Designing a minibinder against bacterial ribonuclease VapC

Target, ribonuclease VapC: MRAYVVDTDVLVAAFRSDSGASRQVLEAARARRFNLLLSVPLMLEYESVLTRPEHLAASGASREDVSAVLDELASVAKRVQLLIRTRPLLSDANDEMVLETAINGRADAIVTFNDRDFRPVATRFRCSVLRPVEVIRRLAEEAE
Starting minibinder: MKKEELIKELEKGIKKLEKADEKSNINLSKQFKKPVEFNFKDDPELKKKAKELKNIVLDIMGLIDEVEREPTEEKKEKLIKKIKKLIKKLQ

A model of the two together, with the target as the first chain:
């Protein structure tokens, strides 16, 4: 079963819309259709971003809703220890947390909308970069 | 959900997209709540089209992400076109 790290931008989209591919990625993780990789720093980043006032307003979620979803993700996820620290390879500190989690967790892919920034770096570590719809296509093909 | 109800919801989604401008917040959650579950048991023609219909629905879910993140006219047009294609295949 494939191991994925999910970028924060995908969770933002998943909370905003219950009908898009990002929501389906979130549901697939909750259903253990892939091995979700999480580190403590990435989990804290998820909480920080998803509870910003503009994101709560866009999703209609409460802070308690965010906490409940993140607790569920933590319960199904494979925990990754950040034992190998990379030098900053990306311009965004949030992107660096995603990359470090992927490297230390031996992720098969990073799931993100920011594929142009991740792809040149992730391929050096044998890690693919997928948009949410590409994850859902792979899962649909595997269920065949 | 029945095929006819699904078509009506998709048509409502198209109208909402056509009326929206770049300043509008677009939310299709009520029109396209959970992934469309087709009941193919009673419609052998839809069962024959299942793979094609699934692929169109996947494209739509990806385009919904894009439109809701950044609703440009180009992205809205792509989504509308795909929804119309789905409606045509359901009929």
């Amino acid at each position: 079963m494939r191991a994925y790290v999910v970028d924060t931008d995908v969770l933002v989209a998943a909370f905003r819309s219950d009908s898009g591919a990002s929501r389906q990625v979130l549901e697939a993780a909750r259903a253990r259709r892939f091995n979700l990789l999480l580190s403590v720093p990435l989990m804290l980043e998820y909480e920080s971003v998803l509870t910003r006032p503009e994101h709560l307003a866009a999703s209609g979620a409460s802070r308690e809703d965010v906490s409940a979803v993140l607790d569920e993700l933590a319960s199904v996820a494979k925990r990754v220890q950040l034992l190998i620290r990379t030098r900053p390879l990306l311009s965004d500190a949030n992107d660096e947390m995603v990359l470090e989690t992927a490297i230390n967790g031996r992720a098969d892919a990073i799931v993100t909308f920011n594929d142009r920034d991740f792809r040149p770096v992730a391929t050096r570590f044998r890690c693919s970069v997928l948009r949410p719809v590409e994850v859902i296509r792979r899962l649909a093909e595997e269920a065949e | 959900m029945k095929k006819e109800e699904l078509i009506k919801e998709l048509e409502k989604g198209i109208k909402k997209l056509e009326k929206a401008d770049e300043k509008s917040n677009i939310n299709l959650s009520k029109q396209f709540k959970k992934p469309v579950e087709f009941n193919f048991k009673d419609d052998p023609e839809l069962k024959k089209k299942a793979k094609e219909l699934k692929n169109i629905v996947l494209d739509i879910m990806g385009l919904i992400d894009e439109v809701e993140r950044e609703p440009t006219e180009e992205k809205k047009e792509k989504l509308i076109k795909k929804i119309k294609k789905l409606i045509k295949k359901l009929q």

The structures described here, and every gain, loss or tie between designs, are computed estimates rather than laboratory measurements.

1. Ile64→Phe + Asp65→Phe was tested on the starting design, and the variant came out behind in the prediction; the start remained the incumbent. Both residues sit on the binder's third helix. Ile64 had packed against the target's Ser19 and Gly20. Asp65 had touched Gly20, Ala21, Ser22 and Phe113, and its side chain had hydrogen-bonded to Ser22 and to the backbone of Ala21 and Ser22. The model gave no trustworthy placement for the variant, so its new contacts cannot be read. A likely reason is that phenylalanine, bulky and without a charge, cannot replace aspartate's hydrogen bonds.

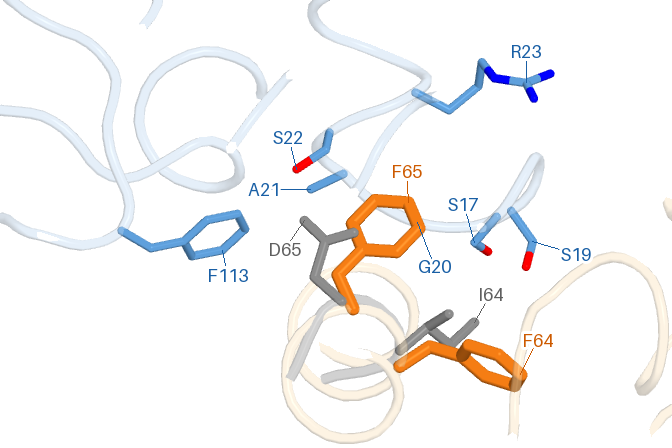
Close-up of Ile64→Phe and Asp65→Phe laid onto the earlier design's pose, with the old side chains gray, the new ones orange and target residues including Ser19, Ala21, Ser22 and Phe113 blue. These views use one predicted model apiece and draw its polar contacts as dashes; some don't hold up in repeat predictions, and the text doesn't count them.

2. Phe32→Gln + Lys54→Ala gave a variant expected to be a much weaker binder than the incumbent, still the starting design, which was kept. Phe32, on the second helix, had only grazed the target's Ser19. Lys54, on the third, had formed a salt bridge with the target's Glu144. Alanine has no charge with which to hold that glutamate, which probably contributed. The docked arrangement was no longer reliable, however, and the two changes cannot be separated.

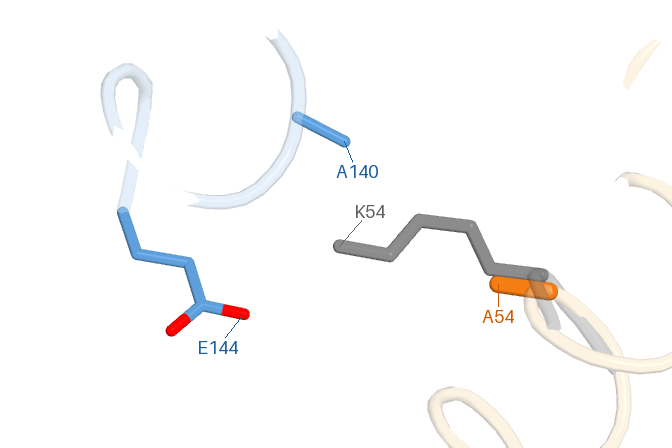
Close-up of Lys54→Ala, with the target's Ala140 and Glu144.

3. Leu28→Met + Leu58→Lys was next, and this variant too was a far poorer predicted binder than the incumbent, which stayed in place. Leu28 lies in the loop before the second helix and made only slight contact with the target's Ser19. Leu58, on the third helix, had packed on the target's Ile136 and Arg137. No dependable pose came back. Lysine puts a positive charge where a greasy side chain had lain close to an arginine, a plausible source of trouble, although methionine at 28 changed at the same time.

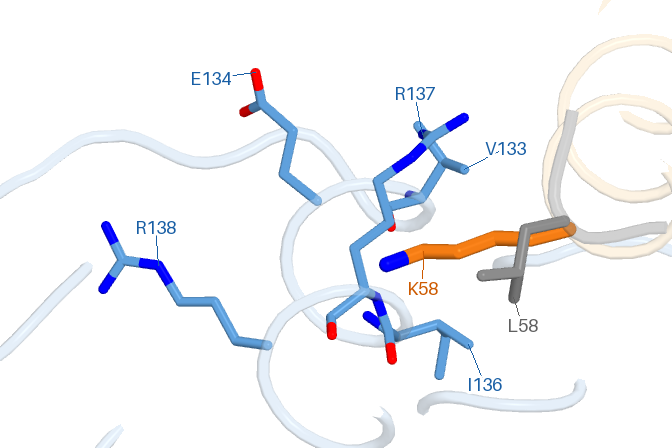
Close-up of Leu58→Lys laid onto the earlier design's pose, with target residues including Val133, Ile136 and Arg137.

4. Asn25→Asp, a single change in the loop before the second helix, came out far ahead in the prediction and became the new incumbent. Asn25 had scarcely met the target's Arg16, and Asp25 showed no steady contact of its own. The gains appeared nearby on the binder: the side chain of Asn27 hydrogen-bonded to the backbone of Arg16, Ser29 hydrogen-bonded to Ser17, and Lys33 packed on Asp18. The added negative charge may favor a neighborhood containing Arg16, but that is an inference, since this model showed no lasting contact between the two.

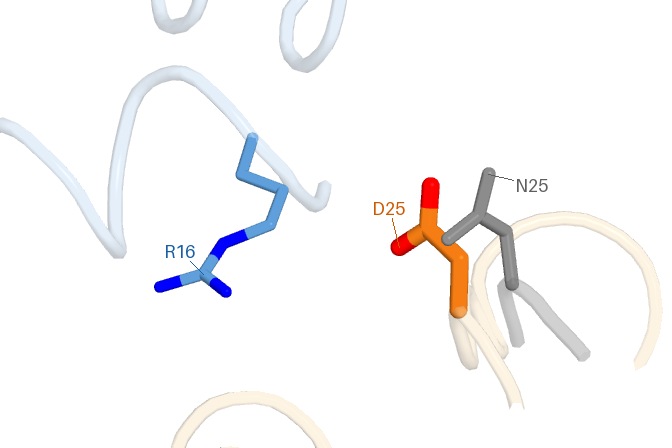
Close-up of Asn25→Asp, with the target's Arg16.

5. Ser29→Arg + Ile64→Met, made on the incumbent carrying Asp25, yielded a variant expected to bind far more weakly, so the incumbent stood. Ser29, on the second helix, had used its small side chain to hydrogen-bond to the target's Ser17 and to the backbone of Asp18. Ile64 had packed on Ser19 and Gly20. The prediction offered no pose to trust. Arginine is much larger than serine and may not fit where those short hydrogen bonds were made; the share owed to methionine is unknown.

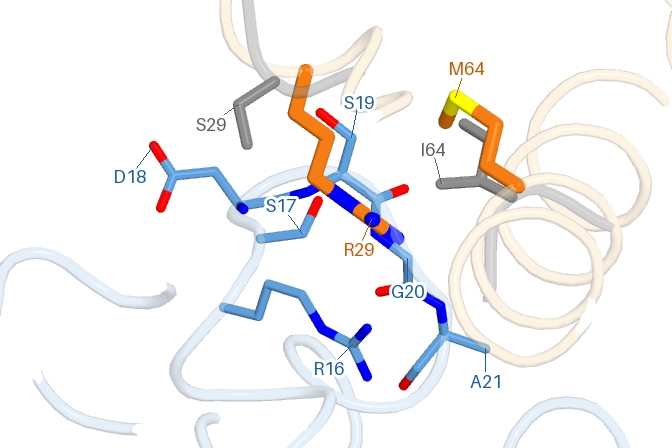
Close-up of Ser29→Arg and Ile64→Met laid onto the earlier design's pose, with target residues including Ser17, Asp18, Ser19 and Gly20.

6. Leu58→Gln, tested alone, produced a far poorer predicted binder, and the incumbent did not change. In the incumbent, Leu58 packed on the target's Ile136 and Arg137. With glutamine there, the model lost confidence in how the two proteins meet. Because nothing else was altered, the predicted drop belongs to this position. Glutamine is about as long as leucine but polar, so the loss of a greasy surface is the likeliest explanation.

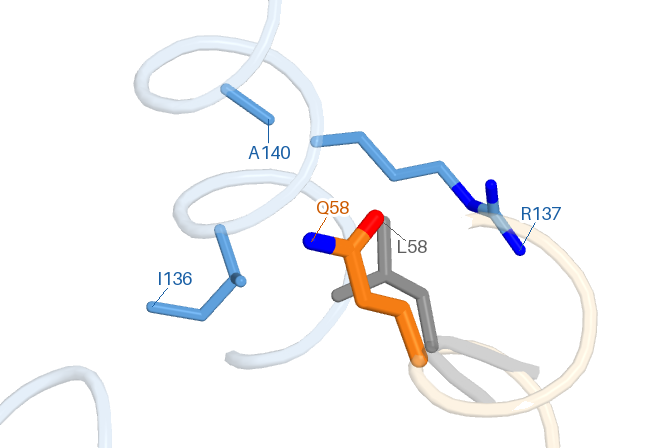
Close-up of Leu58→Gln laid onto the earlier design's pose, with the target's Ile136, Arg137 and Ala140.

7. Glu22→Pro + Lys85→Glu came out ahead in the prediction, and the variant became the incumbent. Residue 22 is in a loop and residue 85 is on the fourth helix; neither touched the target before or after. The contacts therefore do not explain the gain. Proline restricts the backbone and might steady the loop, but this is only a suggestion, and the credit cannot be divided between the two changes.

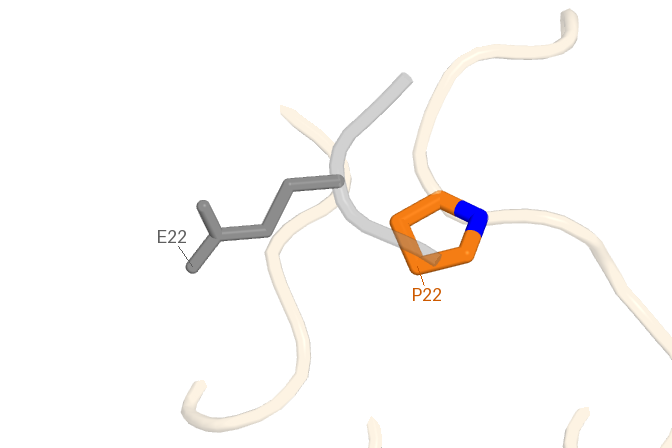
Close-up of Glu22→Pro, where no target residue is close enough to be drawn.

8. Ser24→Thr + Gln31→Glu left predicted binding about level with the incumbent, which was retained. Residue 24, in the loop, and residue 31, on the second helix, had no steady contact with the target in either version. Elsewhere, the binder's Val36 began to pack on Ser19, while Glu68 lost its hydrogen bond to Ser17. One small gain beside one small loss is consistent with a tie, and changes this far from the target might be expected to matter little.

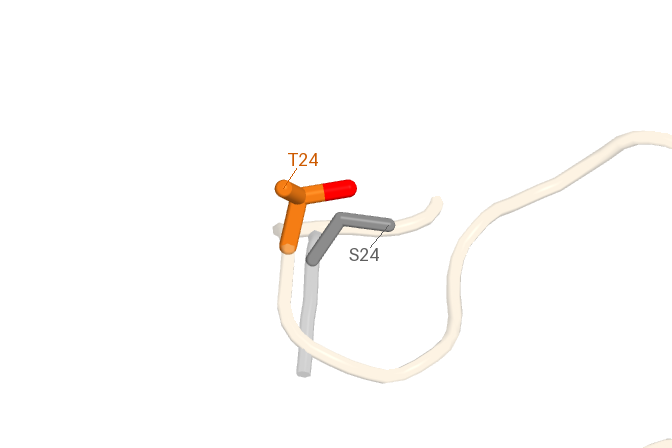
Close-up of Ser24→Thr, where no target residue is close enough to be drawn.

9. Leu58→Glu + Asp65→Phe made a variant far behind the incumbent in the prediction, and the incumbent held. Leu58 had packed on the target's Ile136 and Arg137. Asp65 had packed on Gly20, Ala21, Ser22 and Phe113, with side-chain hydrogen bonds to Ser22 and to the backbone of Ala21 and Ser22. No reliable pose was found. Glutamate's charge might have been expected to suit Arg137, yet like lysine and glutamine it lacks leucine's greasy surface; phenylalanine at 65 clouds the comparison.

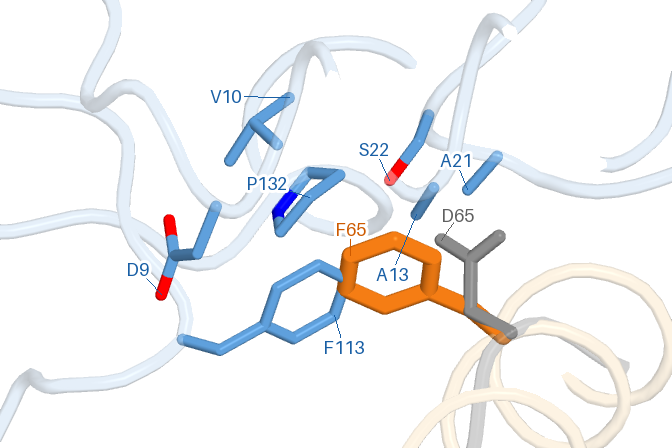
Close-up of Asp65→Phe laid onto the earlier design's pose, with target residues including Ala21, Ser22 and Phe113.

10. Lys33→Phe + Glu68→Lys ended roughly even with the incumbent in predicted binding, and neither change was carried forward. Lys33, on the second helix, had packed on the target's Asp18 and formed a salt bridge with it; Phe33 only brushed Ser19. At 68, on the third helix, the binder's backbone kept its hydrogen bond to Arg16, while the side chain went from hydrogen-bonding with Ser17 to packing on it. Asp25 also lost a salt bridge with Arg16, and Ser29 its bond to the backbone of Asp18. Why these losses cost so little in the prediction is not evident from the contacts.

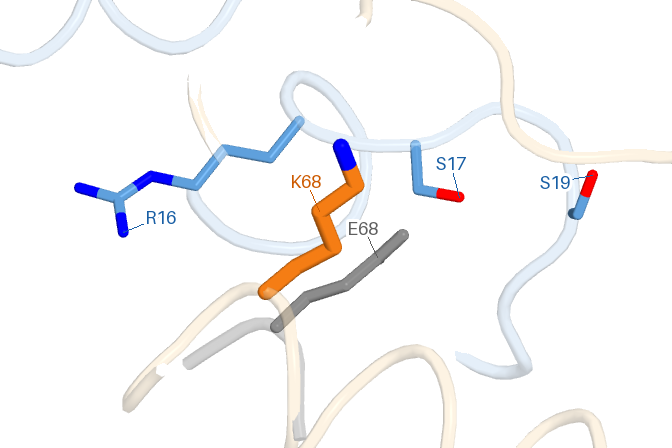
Close-up of Glu68→Lys, with the target's Arg16, Ser17 and Ser19.

11. Lys51→His + Met61→His gave a much weaker predicted binder, leaving the incumbent unchanged. Both positions are on the third helix. Lys51 had been only marginally in contact with the target's Glu144. Met61 had packed on Gly20 and Ala21, and its backbone had hydrogen-bonded with that of Ala21. The variant's pose could not be trusted. Histidine is more polar and less flexible than methionine, so it may pack less well on this small-residue surface, though the change at 51 could also have contributed.

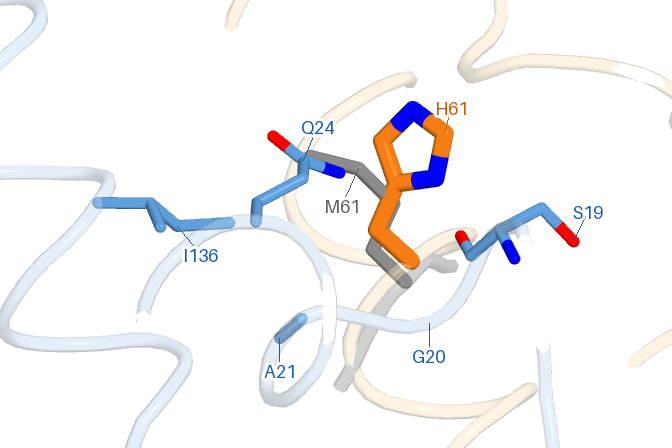
Close-up of Met61→His, with target residues including Gly20, Ala21 and Gln24.

12. Gly62→Ser + Ile64→Val was expected to bind far more weakly than the incumbent, which remained. Here the pose could be read. Gly62 had just reached the target's Ala21 and Val133; Ser62 packed on Val133, as did Leu58. Val64 still packed on Ser19 and Gly20. Against that, Asp25 lost its salt bridge with Arg16, and Ser29 lost its hydrogen bonds to Asp18. The extra bulk at 62 may have disturbed the fit, but the pair was not separated.

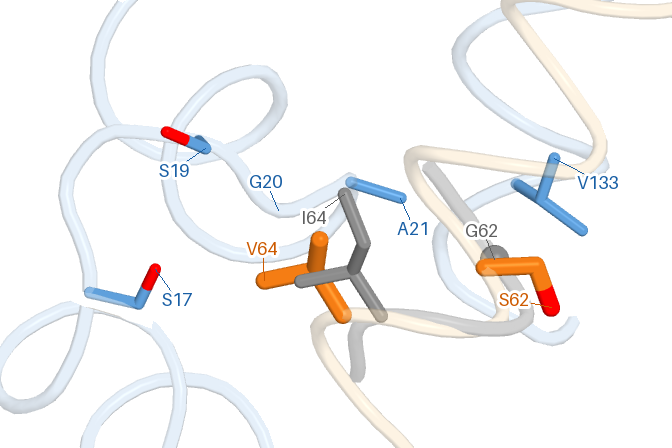
Close-up of Gly62→Ser and Ile64→Val, with target residues including Ser19, Gly20, Ala21 and Val133.

13. Asn27→Asp + Arg69→Ser produced a variant far behind in the prediction, and the incumbent stayed. Asn27, in the loop, had hydrogen-bonded through its side chain to the backbone of the target's Arg16. Arg69, on the third helix, had packed on Ala13 and Phe113. The model proposed no dependable pose. Serine is much too short to cover what arginine covered, a probable part of the loss; the effect of Asp27 cannot be isolated.

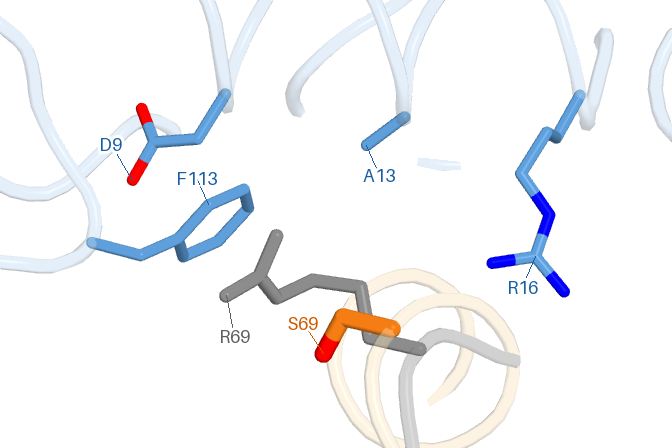
Close-up of Arg69→Ser, with the target's Asp9, Ala13, Arg16 and Phe113.

14. Phe32→Glu + Val36→Leu, both on the second helix, gave a far poorer predicted binder, so the incumbent was kept. Phe32 and Val36 had each made slight contact with the target's Ser19, and their replacements made no steady contact. Glu68 now packed on Ser17, while Ser29 lost its hydrogen bond to the backbone of Asp18. These modest shifts do not account for so large a drop. Replacing a greasy ring with a charge at 32 may matter in ways the contacts do not show.

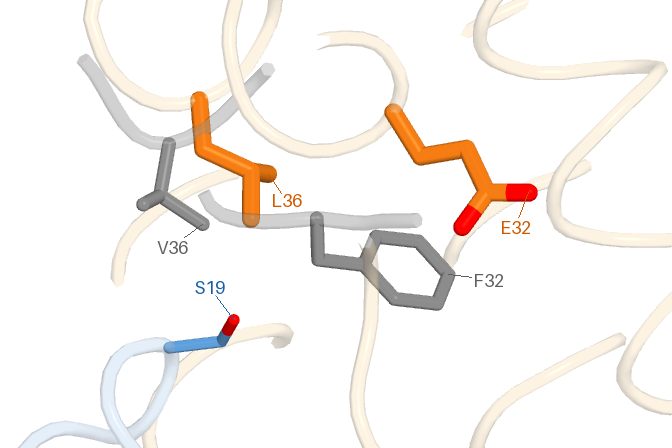
Close-up of Phe32→Glu and Val36→Leu, with the target's Ser19.

15. Ser24→Thr + Pro71→Val was a better predicted binder than the incumbent and took its place. Both residues are in loops, and neither position touched the target before or after. Elsewhere, Lys51 gained a salt bridge with the target's Glu144, while Leu58 stopped packing on Arg137. The new pairing of opposite charges may have helped, but how these distant changes led to it is unclear. Nor can the gain be assigned to either one.

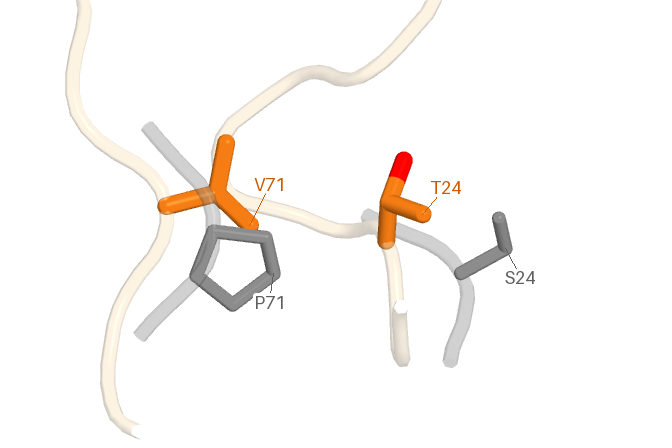
Close-up of Ser24→Thr and Pro71→Val, where no target residue is close enough to be drawn.

16. Leu28→Gln + Lys33→Gln, tested on the incumbent with Thr24 and Val71, came out far behind in the prediction; the incumbent stayed. Gln28 lost the slight touch on Ser19. Gln33 still packed on Asp18, and the binder's backbone there hydrogen-bonded to Ser19, but an uncharged glutamine cannot keep lysine's salt bridge with Asp18. Ser29 lost its hydrogen bonds to Ser17 and to Asp18's side chain, and Lys51 its salt bridge with Glu144. New packing by Leu58 on Ile136 and Arg137, and by Glu68 on Ser17, did not compensate.

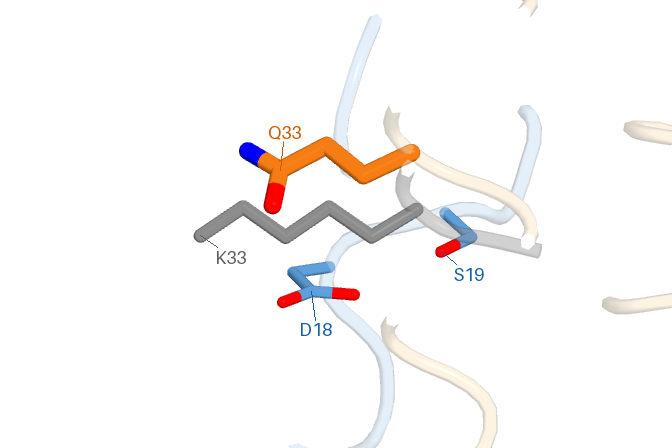
Close-up of Lys33→Gln, with the target's Asp18 and Ser19.

17. Ser29→Tyr + Arg69→Met made a variant expected to be a far weaker binder, and the incumbent was retained. Ser29's side chain had hydrogen-bonded to the target's Ser17 and Asp18 and to the backbone of Asp18. With tyrosine, all that remained was a hydrogen bond from the binder's backbone to Ser19. Met69 still packed on Phe113 but, having no charge, lost arginine's salt bridge with Asp9. Leu58 gained packing on Ile136. Either loss could underlie the result.

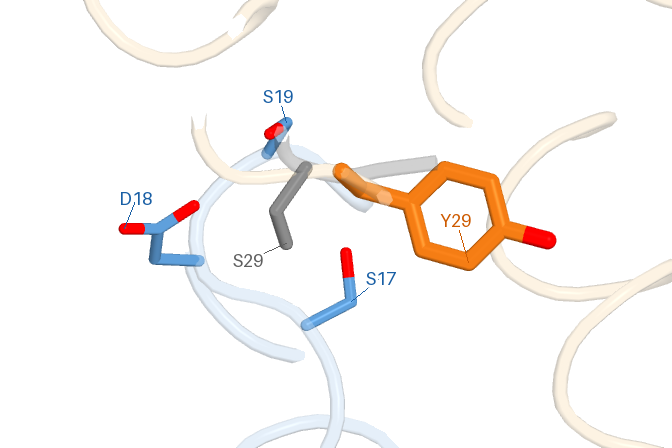
Close-up of Ser29→Tyr, with the target's Ser17, Asp18 and Ser19.

18. Phe32→Glu + Leu58→Phe gave a much poorer predicted binder, and the incumbent stood. Glu32 lost the faint contact with Ser19. Phe58 packed on the target's Ile136, Arg137 and Ala140, more firmly than Leu58 had, and Asn55 hydrogen-bonded to Arg137. Yet Lys33 lost its packing and salt bridge with Asp18, and Lys51 its salt bridge with Glu144. The larger ring at 58 may have gained its packing at the expense of these contacts, though Glu32 could be responsible instead.

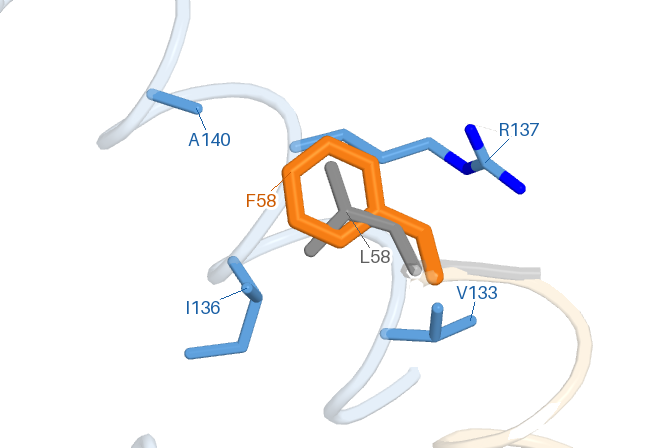
Close-up of Leu58→Phe, with the target's Val133, Ile136, Arg137 and Ala140.

The overall best was therefore the variant from paragraph 15, carrying Glu22→Pro, Ser24→Thr, Asn25→Asp, Pro71→Val and Lys85→Glu. It is expected to be a far stronger binder than the starting design.

Final minibinder: MKKEELIKELEKGIKKLEKADPKTDINLSKQFKKPVEFNFKDDPELKKKAKELKNIVLDIMGLIDEVEREVTEEKKEKLIKKIKELIKKLQ

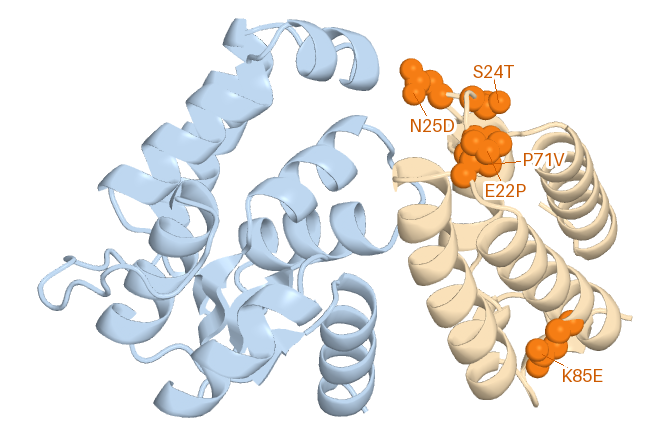
The whole final complex, with the target pale blue, the binder pale orange and the side chains that differ from the start shown as orange spheres.

What this target wants from a binder

The predictions favor a third helix with a mostly greasy face and charges at set points. Leucine at 58 is the best-supported choice: glutamine alone was far worse, and lysine, glutamate and phenylalanine fared badly in pairs. Isoleucine at 64 and methionine at 61 suit the target's small residues around Ser19 to Ala21, and aspartate at 65 suits its hydrogen-bonding spots at Ala21 and Ser22. Every replacement at these three came with another change, so that support is weaker.

Around the target's Arg16 to Asp18, the predictions favor aspartate at 25, which gained on its own, and a small hydrogen-bonding serine at 29, where arginine and tyrosine both appeared in losing pairs. Opposite charges also recur: Arg69 with Asp9, Lys33 with Asp18, Lys51 with Glu144, Asp59 with Arg137 and Glu66 with Arg131. The last two were never altered, and Lys33 may be dispensable, since a pair that removed its charge tied.

What to avoid is polar or charged side chains at 58, bulk at 29 and, more tentatively, loss of the phenylalanine at 32, which barely meets the target yet was replaced only in losing pairs. Changes away from the interface deserve a trial too: two such pairs gained in the prediction and one tied, for reasons the contacts do not reveal.